Side-chain swaps in an antibody Fv modelled against azurin

The target was azurin, a small bacterial copper protein: MKKAITLLFLSTLAAPALADECALVIEGNDAMQYNLKEMSVPATCKEVTVTLNHTGKMPVTAMGHNWALATTADYQAVATAGMSAGADNNYLPKDDPRVLAHTKLVGGGESTSVTFKTDGLAGKDLTFFCSFPGHFAMMKGTFKVG

The starting Fv was: VH: EVQLVESGGGLIQPGGSLRLSCAASGFDLKWYQVSWVRQAPGKGLEWVSVIFHAGDTYYADSVKGRFTISRDNSKNTLYLQMSSLRAEDTAVYYCARPDFSALGYWGQGTMVTVSS VL: DIQMTQSPFTLSASVGDRVTITCRASQSIGNGLNWYQQKPGKAPKLLIYAADELQSGVPSRFSGSESGTDFTLTISSLQPEDFATYYCQQSNPANSTFGQGTKVEIK

Numbering runs sequentially along each chain, not by an antibody scheme. Binder residues are labelled heavy or light, and all others are azurin's. Every structure and every change in binding below was computed, and none was measured.

The site was mostly loops and rich in methionine. In the starting model, heavy CDR1 lay against helical M83 and S84, heavy CDR2 covered M58, T61, A62 and Y91, and heavy CDR3 met F136, A137 and M138. The light chain reached Q33, M58, M63 and A137. Each mutant was built on, and compared with, the best design so far, called the incumbent.

Mutant 1. With light G30L introduced, predicted affinity for azurin fell sharply. The glycine, in CDR1, had only grazed Q33. Leucine offered more surface but less backbone freedom, and since the mutant could not be placed reliably on azurin, no contacts were available to explain the loss. The starting design stayed.

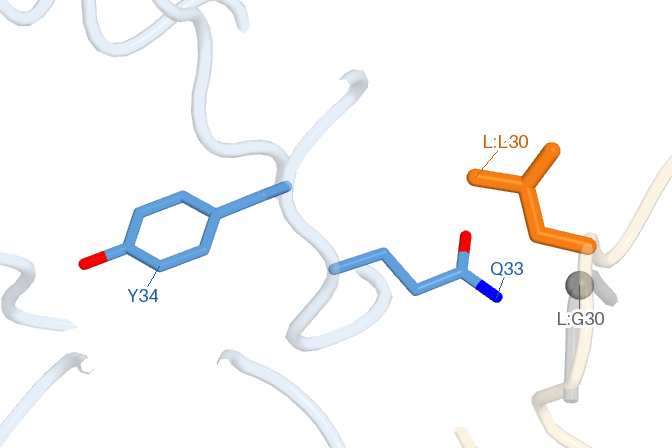
Light G30L beside azurin Q33 and Y34, with the old side chain gray, the new one orange and target residues blue. These views use one predicted model apiece and draw its polar contacts as dashes; the discussion ignores those that don't recur across predictions.

Mutant 2. For heavy D56N with light G32D, the model returned greatly impaired binding. Heavy D56 in CDR2 had hydrogen-bonded to T61 and rested against T61 and A62, while light G32 in CDR1 had brushed M138. No trustworthy complex emerged. The amide may have been a poorer partner for T61, or a new carboxylate may have been unwelcome beside methionine. Neither swap was kept.

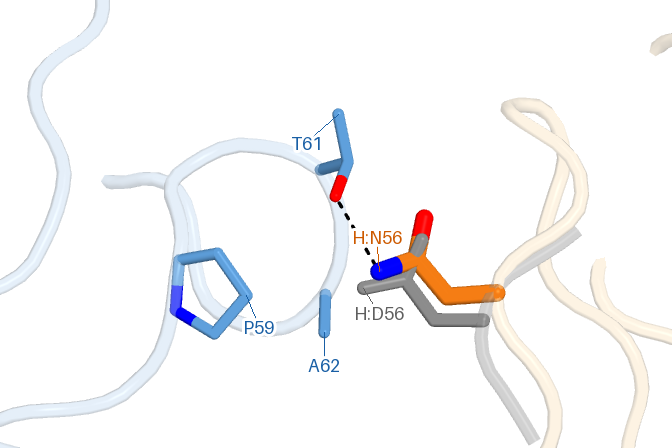
Heavy D56N with azurin P59, T61 and A62.

Mutant 3. Relative to the incumbent, heavy F52I with light P93W was predicted to bind far worse. Heavy F52 in CDR2 had leaned on A62, and light P93 in CDR3 on M63. The new arrangement was too uncertain to read. Losing a flat ring at one position or forcing a bulky indole into the other could each have spoiled the fit, and the pair was dropped.

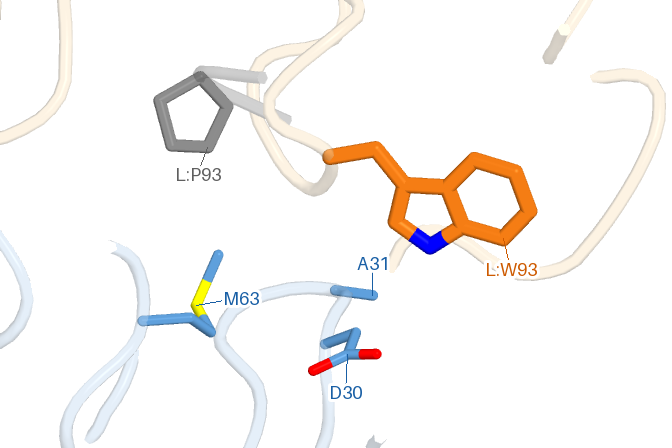
Light P93W, laid onto the earlier design's pose, with azurin D30, A31 and M63.

Mutant 4. For the light G32S and light A94I mutant, computed affinity dropped far below the incumbent's. Light G32 had been just within reach of M138, and light A94 in CDR3 had sat against M58. Both swaps enlarged small residues facing methionines, so crowding was a plausible cause, though there was no dependable structure to check it against. Both were discarded.

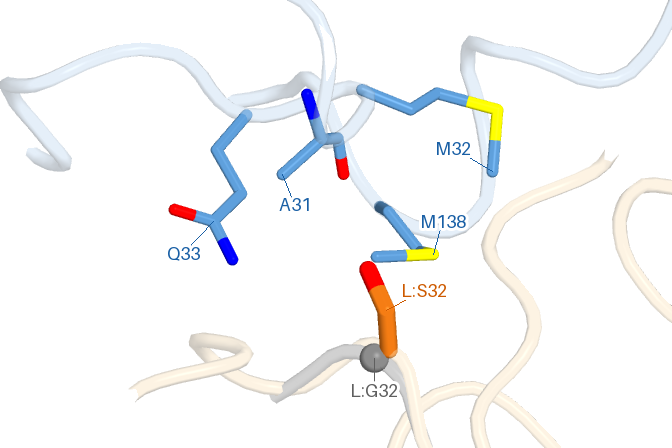
Light G32S, overlaid on the earlier design's pose, with azurin A31, M32, Q33 and M138.

Mutant 5. Against azurin, the heavy Y32N and heavy F100Y form performed much worse than the incumbent in the model. Heavy Y32 in CDR1 had contacted M83, and heavy F100 in CDR3 had contacted F136 and A137. One swap removed an aromatic partner for methionine and the other added a hydroxyl near nonpolar residues. Either might have hurt, but the binding mode was unresolved. The starting design remained the incumbent.

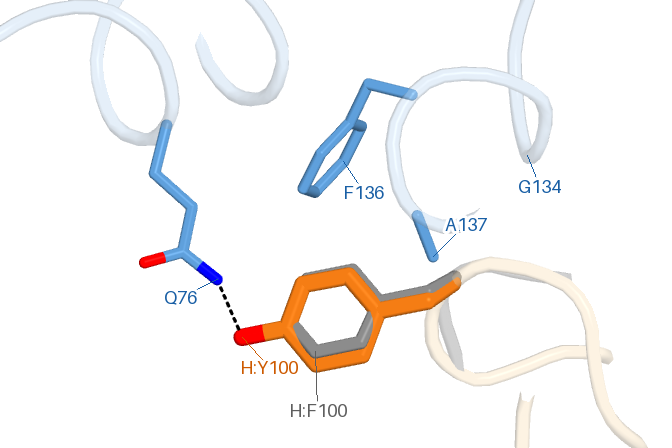
Heavy F100Y with azurin Q76, G134, F136 and A137.

Mutant 6. Once heavy F52Y was introduced, modelled affinity fell steeply. The only addition was a hydroxyl on the ring that had lain against A62, yet the Fv no longer docked convincingly. Burying a hydroxyl without a hydrogen-bond partner is costly, so this position may have been too snug or too dry for one. The phenylalanine stayed.

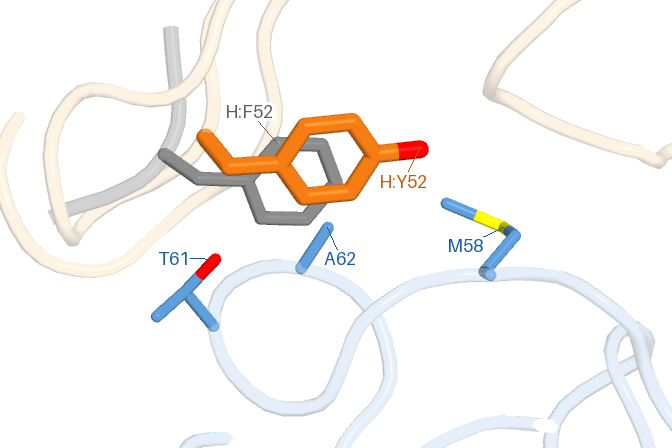
Heavy F52Y with azurin M58, T61 and A62.

Mutant 7. The prediction for heavy Q33W with heavy F100N was improved binding. Heavy Q33 in CDR1 had only skimmed F132 and P133, whereas the tryptophan settled against M32 and G134. Heavy N100 kept the A137 contact and gave up F136. Elsewhere, heavy F52 reached M58, heavy S101 hydrogen-bonded to the G134 backbone, and light A50 met M138. A broad indole suits a methionine and the exposed backbone of a glycine, while the smaller asparagine may have let CDR3 sit closer. The credit could not be divided, and both swaps went into the new incumbent.

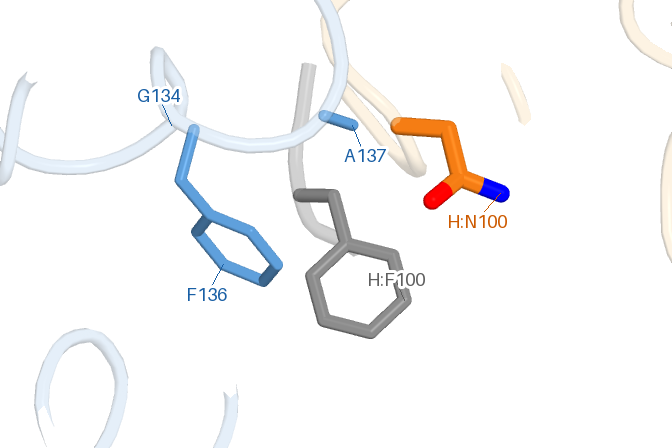
Heavy F100N with azurin G134, F136 and A137.

Mutant 8. Compared with this incumbent, light G30L was predicted to bind better. Where glycine had hardly reached Q33, leucine packed against it, and heavy D56 recovered its packing on T61. The same swap had done very badly in mutant 1, which suggests that the two intervening heavy-chain swaps had seated the Fv so that the extra side chain became useful. A swap's effect can depend on its background. Light L30 was carried forward.

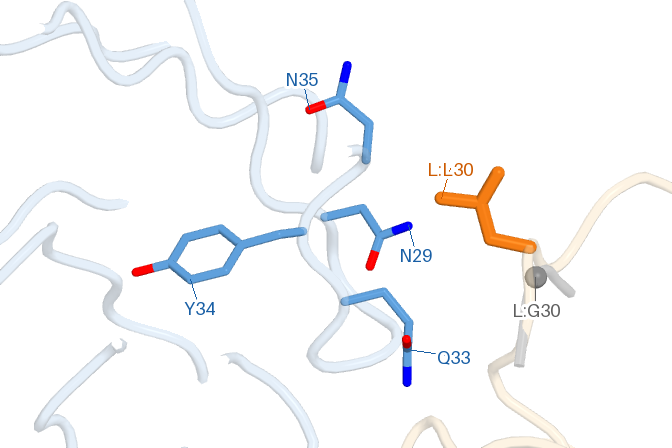
Light G30L with azurin N29, Q33, Y34 and N35.

Mutant 9. For heavy Y32R with heavy D56V, expected affinity sank well below the incumbent's. Arginine put a charge where tyrosine had met M83, and valine could not make the side-chain hydrogen bond that aspartate had made to T61. No credible complex was found. Both positions had now been changed twice with large predicted losses, but always alongside another swap, so the blame stayed uncertain. The incumbent held.

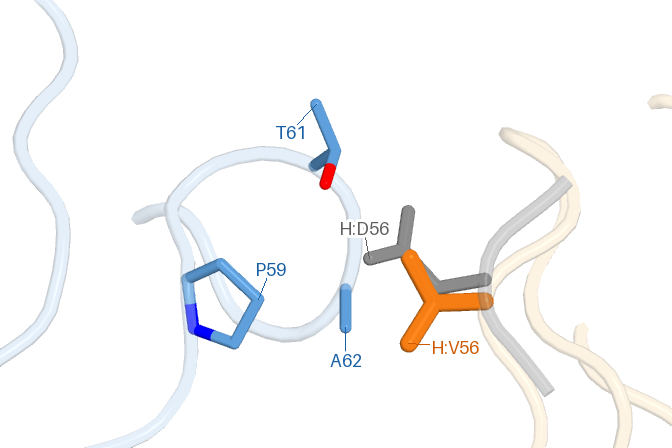
Heavy D56V with azurin P59, T61 and A62.

Mutant 10. The light P93T form fared far worse against azurin than the incumbent in the calculation. The proline had nestled against M32 and M63, and the threonine mutant had no reliable placement. Proline offers a compact nonpolar ring and restrains the backbone, so this lone swap may have cost both methionine packing and the shape of light CDR3. It was rejected.

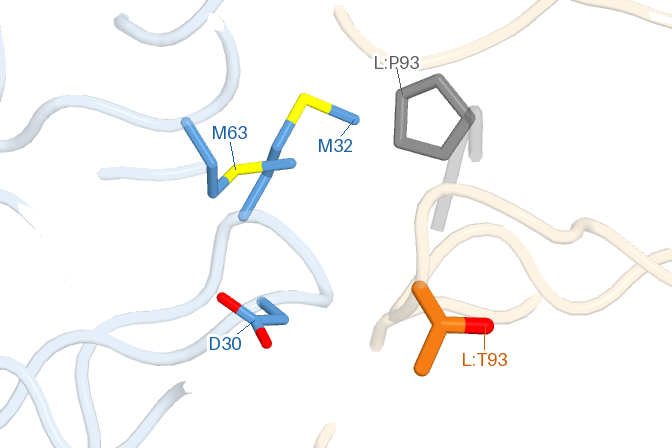
Light P93T, laid onto the earlier design's pose, with azurin D30, M32 and M63.

Mutant 11. With heavy N100Y and light P93S in place, predicted affinity plunged. Heavy N100 had touched A137, and light P93 had touched M32 and M63, but the contacts of their replacements could not be established. Given mutant 10, losing the proline might have been enough, so this said little about the tyrosine. Neither was retained.

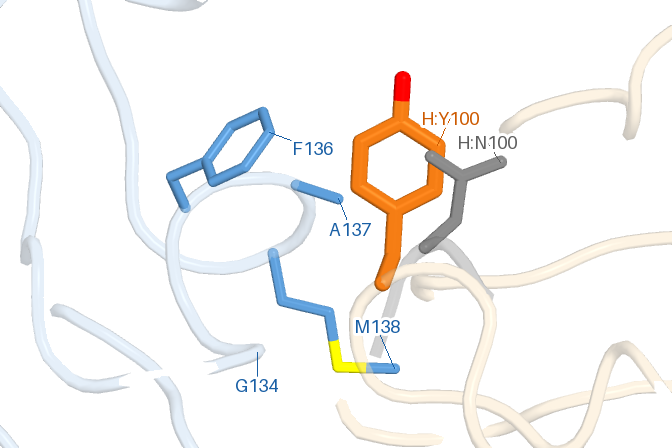
Heavy N100Y, overlaid on the earlier design's pose, with azurin G134, F136, A137 and M138.

Mutant 12. Modelling light L30D with light N92D gave severely impaired binding. Light L30 had lain along Q33, and light N92 in CDR3 against D30 and A31. The model settled on no clear complex. Loss of the leucine's packing and repulsion between light D92 and azurin D30 were both reasonable suspects. The incumbent was unchanged.

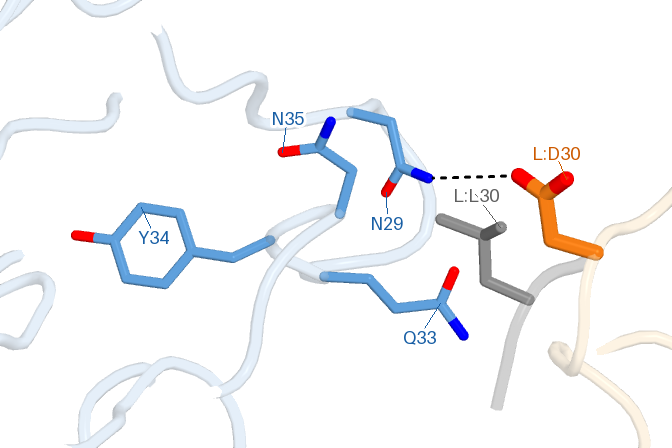
Light L30D with azurin N29, Q33, Y34 and N35.

Mutant 13. Next to the incumbent, heavy Y58R with heavy N100F was expected to bind much more weakly. Heavy Y58 in CDR2 had packed against azurin M58, and heavy N100 against A137. Arginine may have been a poor neighbour for methionine, or the restored phenylalanine may no longer have fitted alongside heavy W33. The geometry was too doubtful to decide, and both swaps were left behind.

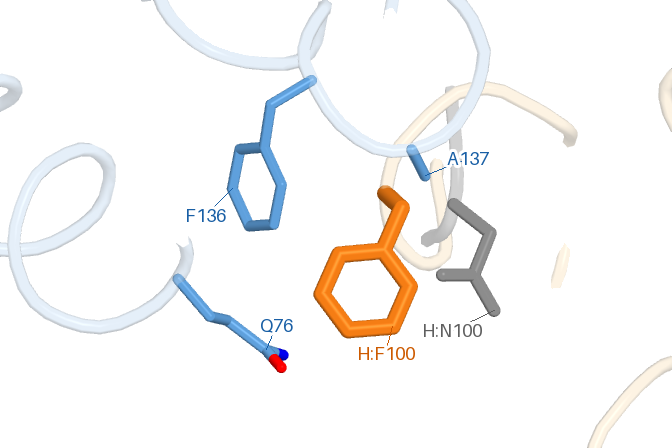
Heavy N100F with azurin Q76, F136 and A137.

Mutant 14. For heavy W31V with heavy H53F, computed affinity ended up far below the incumbent's. Here the new contacts could be read. In CDR1, tryptophan had spanned M83 and S84, but valine reached only M83. In CDR2, phenylalanine preserved the histidine's packing on Y91, F132 and P133 but, having no ring nitrogen, lost the hydrogen bond to Y91. Reduced coverage of the helix, the missing bond or both probably accounted for the drop. The pair was not kept.

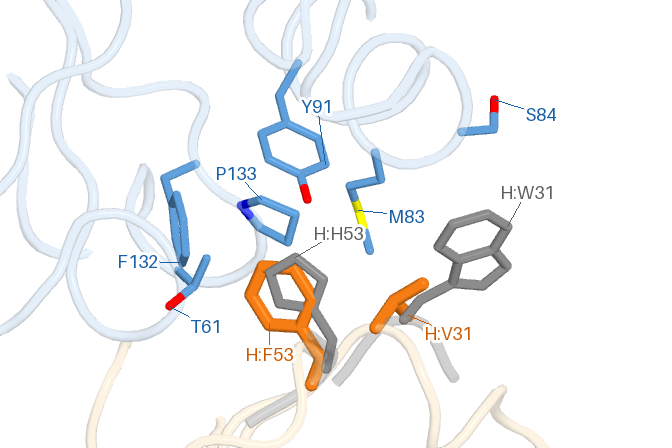
Heavy H53F and heavy W31V with azurin T61, M83, S84, Y91, F132 and P133.

Mutant 15. Against azurin, the heavy Y58F and heavy S101G form was predicted to perform far better than the incumbent. The tyrosine had contacted only M58, while phenylalanine covered M58, P59 and A62. Heavy S101 in CDR3 had packed against M32 and M138 and hydrogen-bonded to the G134 backbone, and glycine merely brushed those residues. Heavy W33 picked up H135 and regained the M32 and G134 packing seen in mutant 7, while heavy Y32 lost M83 and light P93 lost M63. Trimming the two polar side chains may have let the rings seat more closely, outweighing the lost hydrogen bond, though neither swap was tried alone. Both were kept.

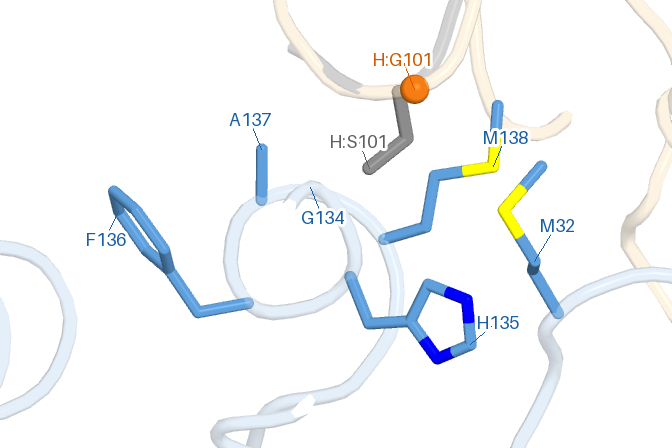
Heavy S101G with azurin M32, G134, H135, F136, A137 and M138.

The best design overall was mutant 15, which carried heavy Q33W, heavy Y58F, heavy F100N, heavy S101G and light G30L. Its interface was modelled with confidence, and it was predicted to bind far better than the start.

Its sequence was: VH: EVQLVESGGGLIQPGGSLRLSCAASGFDLKWYWVSWVRQAPGKGLEWVSVIFHAGDTFYADSVKGRFTISRDNSKNTLYLQMSSLRAEDTAVYYCARPDNGALGYWGQGTMVTVSS VL: DIQMTQSPFTLSASVGDRVTITCRASQSILNGLNWYQQKPGKAPKLLIYAADELQSGVPSRFSGSESGTDFTLTISSLQPEDFATYYCQQSNPANSTFGQGTKVEIK

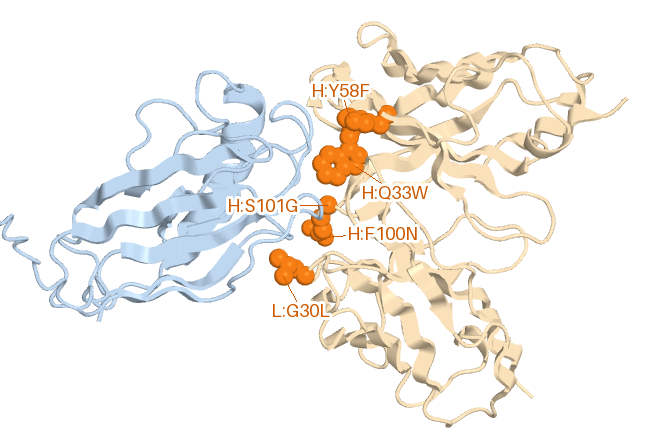
The whole final complex, with azurin pale blue, the Fv pale orange and the side chains that differ from the start as orange spheres.

The predictions favored aromatic and nonpolar side chains over azurin's methionines: heavy W31 on M83 and S84, heavy W33 on M32, G134 and H135, and heavy F52 and heavy F58 on M58 and A62. Light Y49 covered A137 and M138, with compact light P93 on M32 and light A94 on M58. They also favored smaller residues at heavy 100 and 101, each adopted together with an aromatic swap, and leucine at light 30 against Q33 and N35, though only after the heavy chain had changed.

Polar groups in the favored model had specific partners. Heavy H53 hydrogen-bonded to Y91, heavy D56 to T61 and light S91 to the A31 backbone, while light D52 formed a salt bridge with K37.

The clearest things to avoid, from single swaps, were a hydroxyl on heavy F52 and threonine in place of light P93. On the weaker evidence of paired swaps, the predictions also disfavored new charges beside the methionines or D30, extra bulk at light 32 and 94, loss of the rings at heavy 31 and 32, and removal of the hydrogen bonds to T61 and Y91.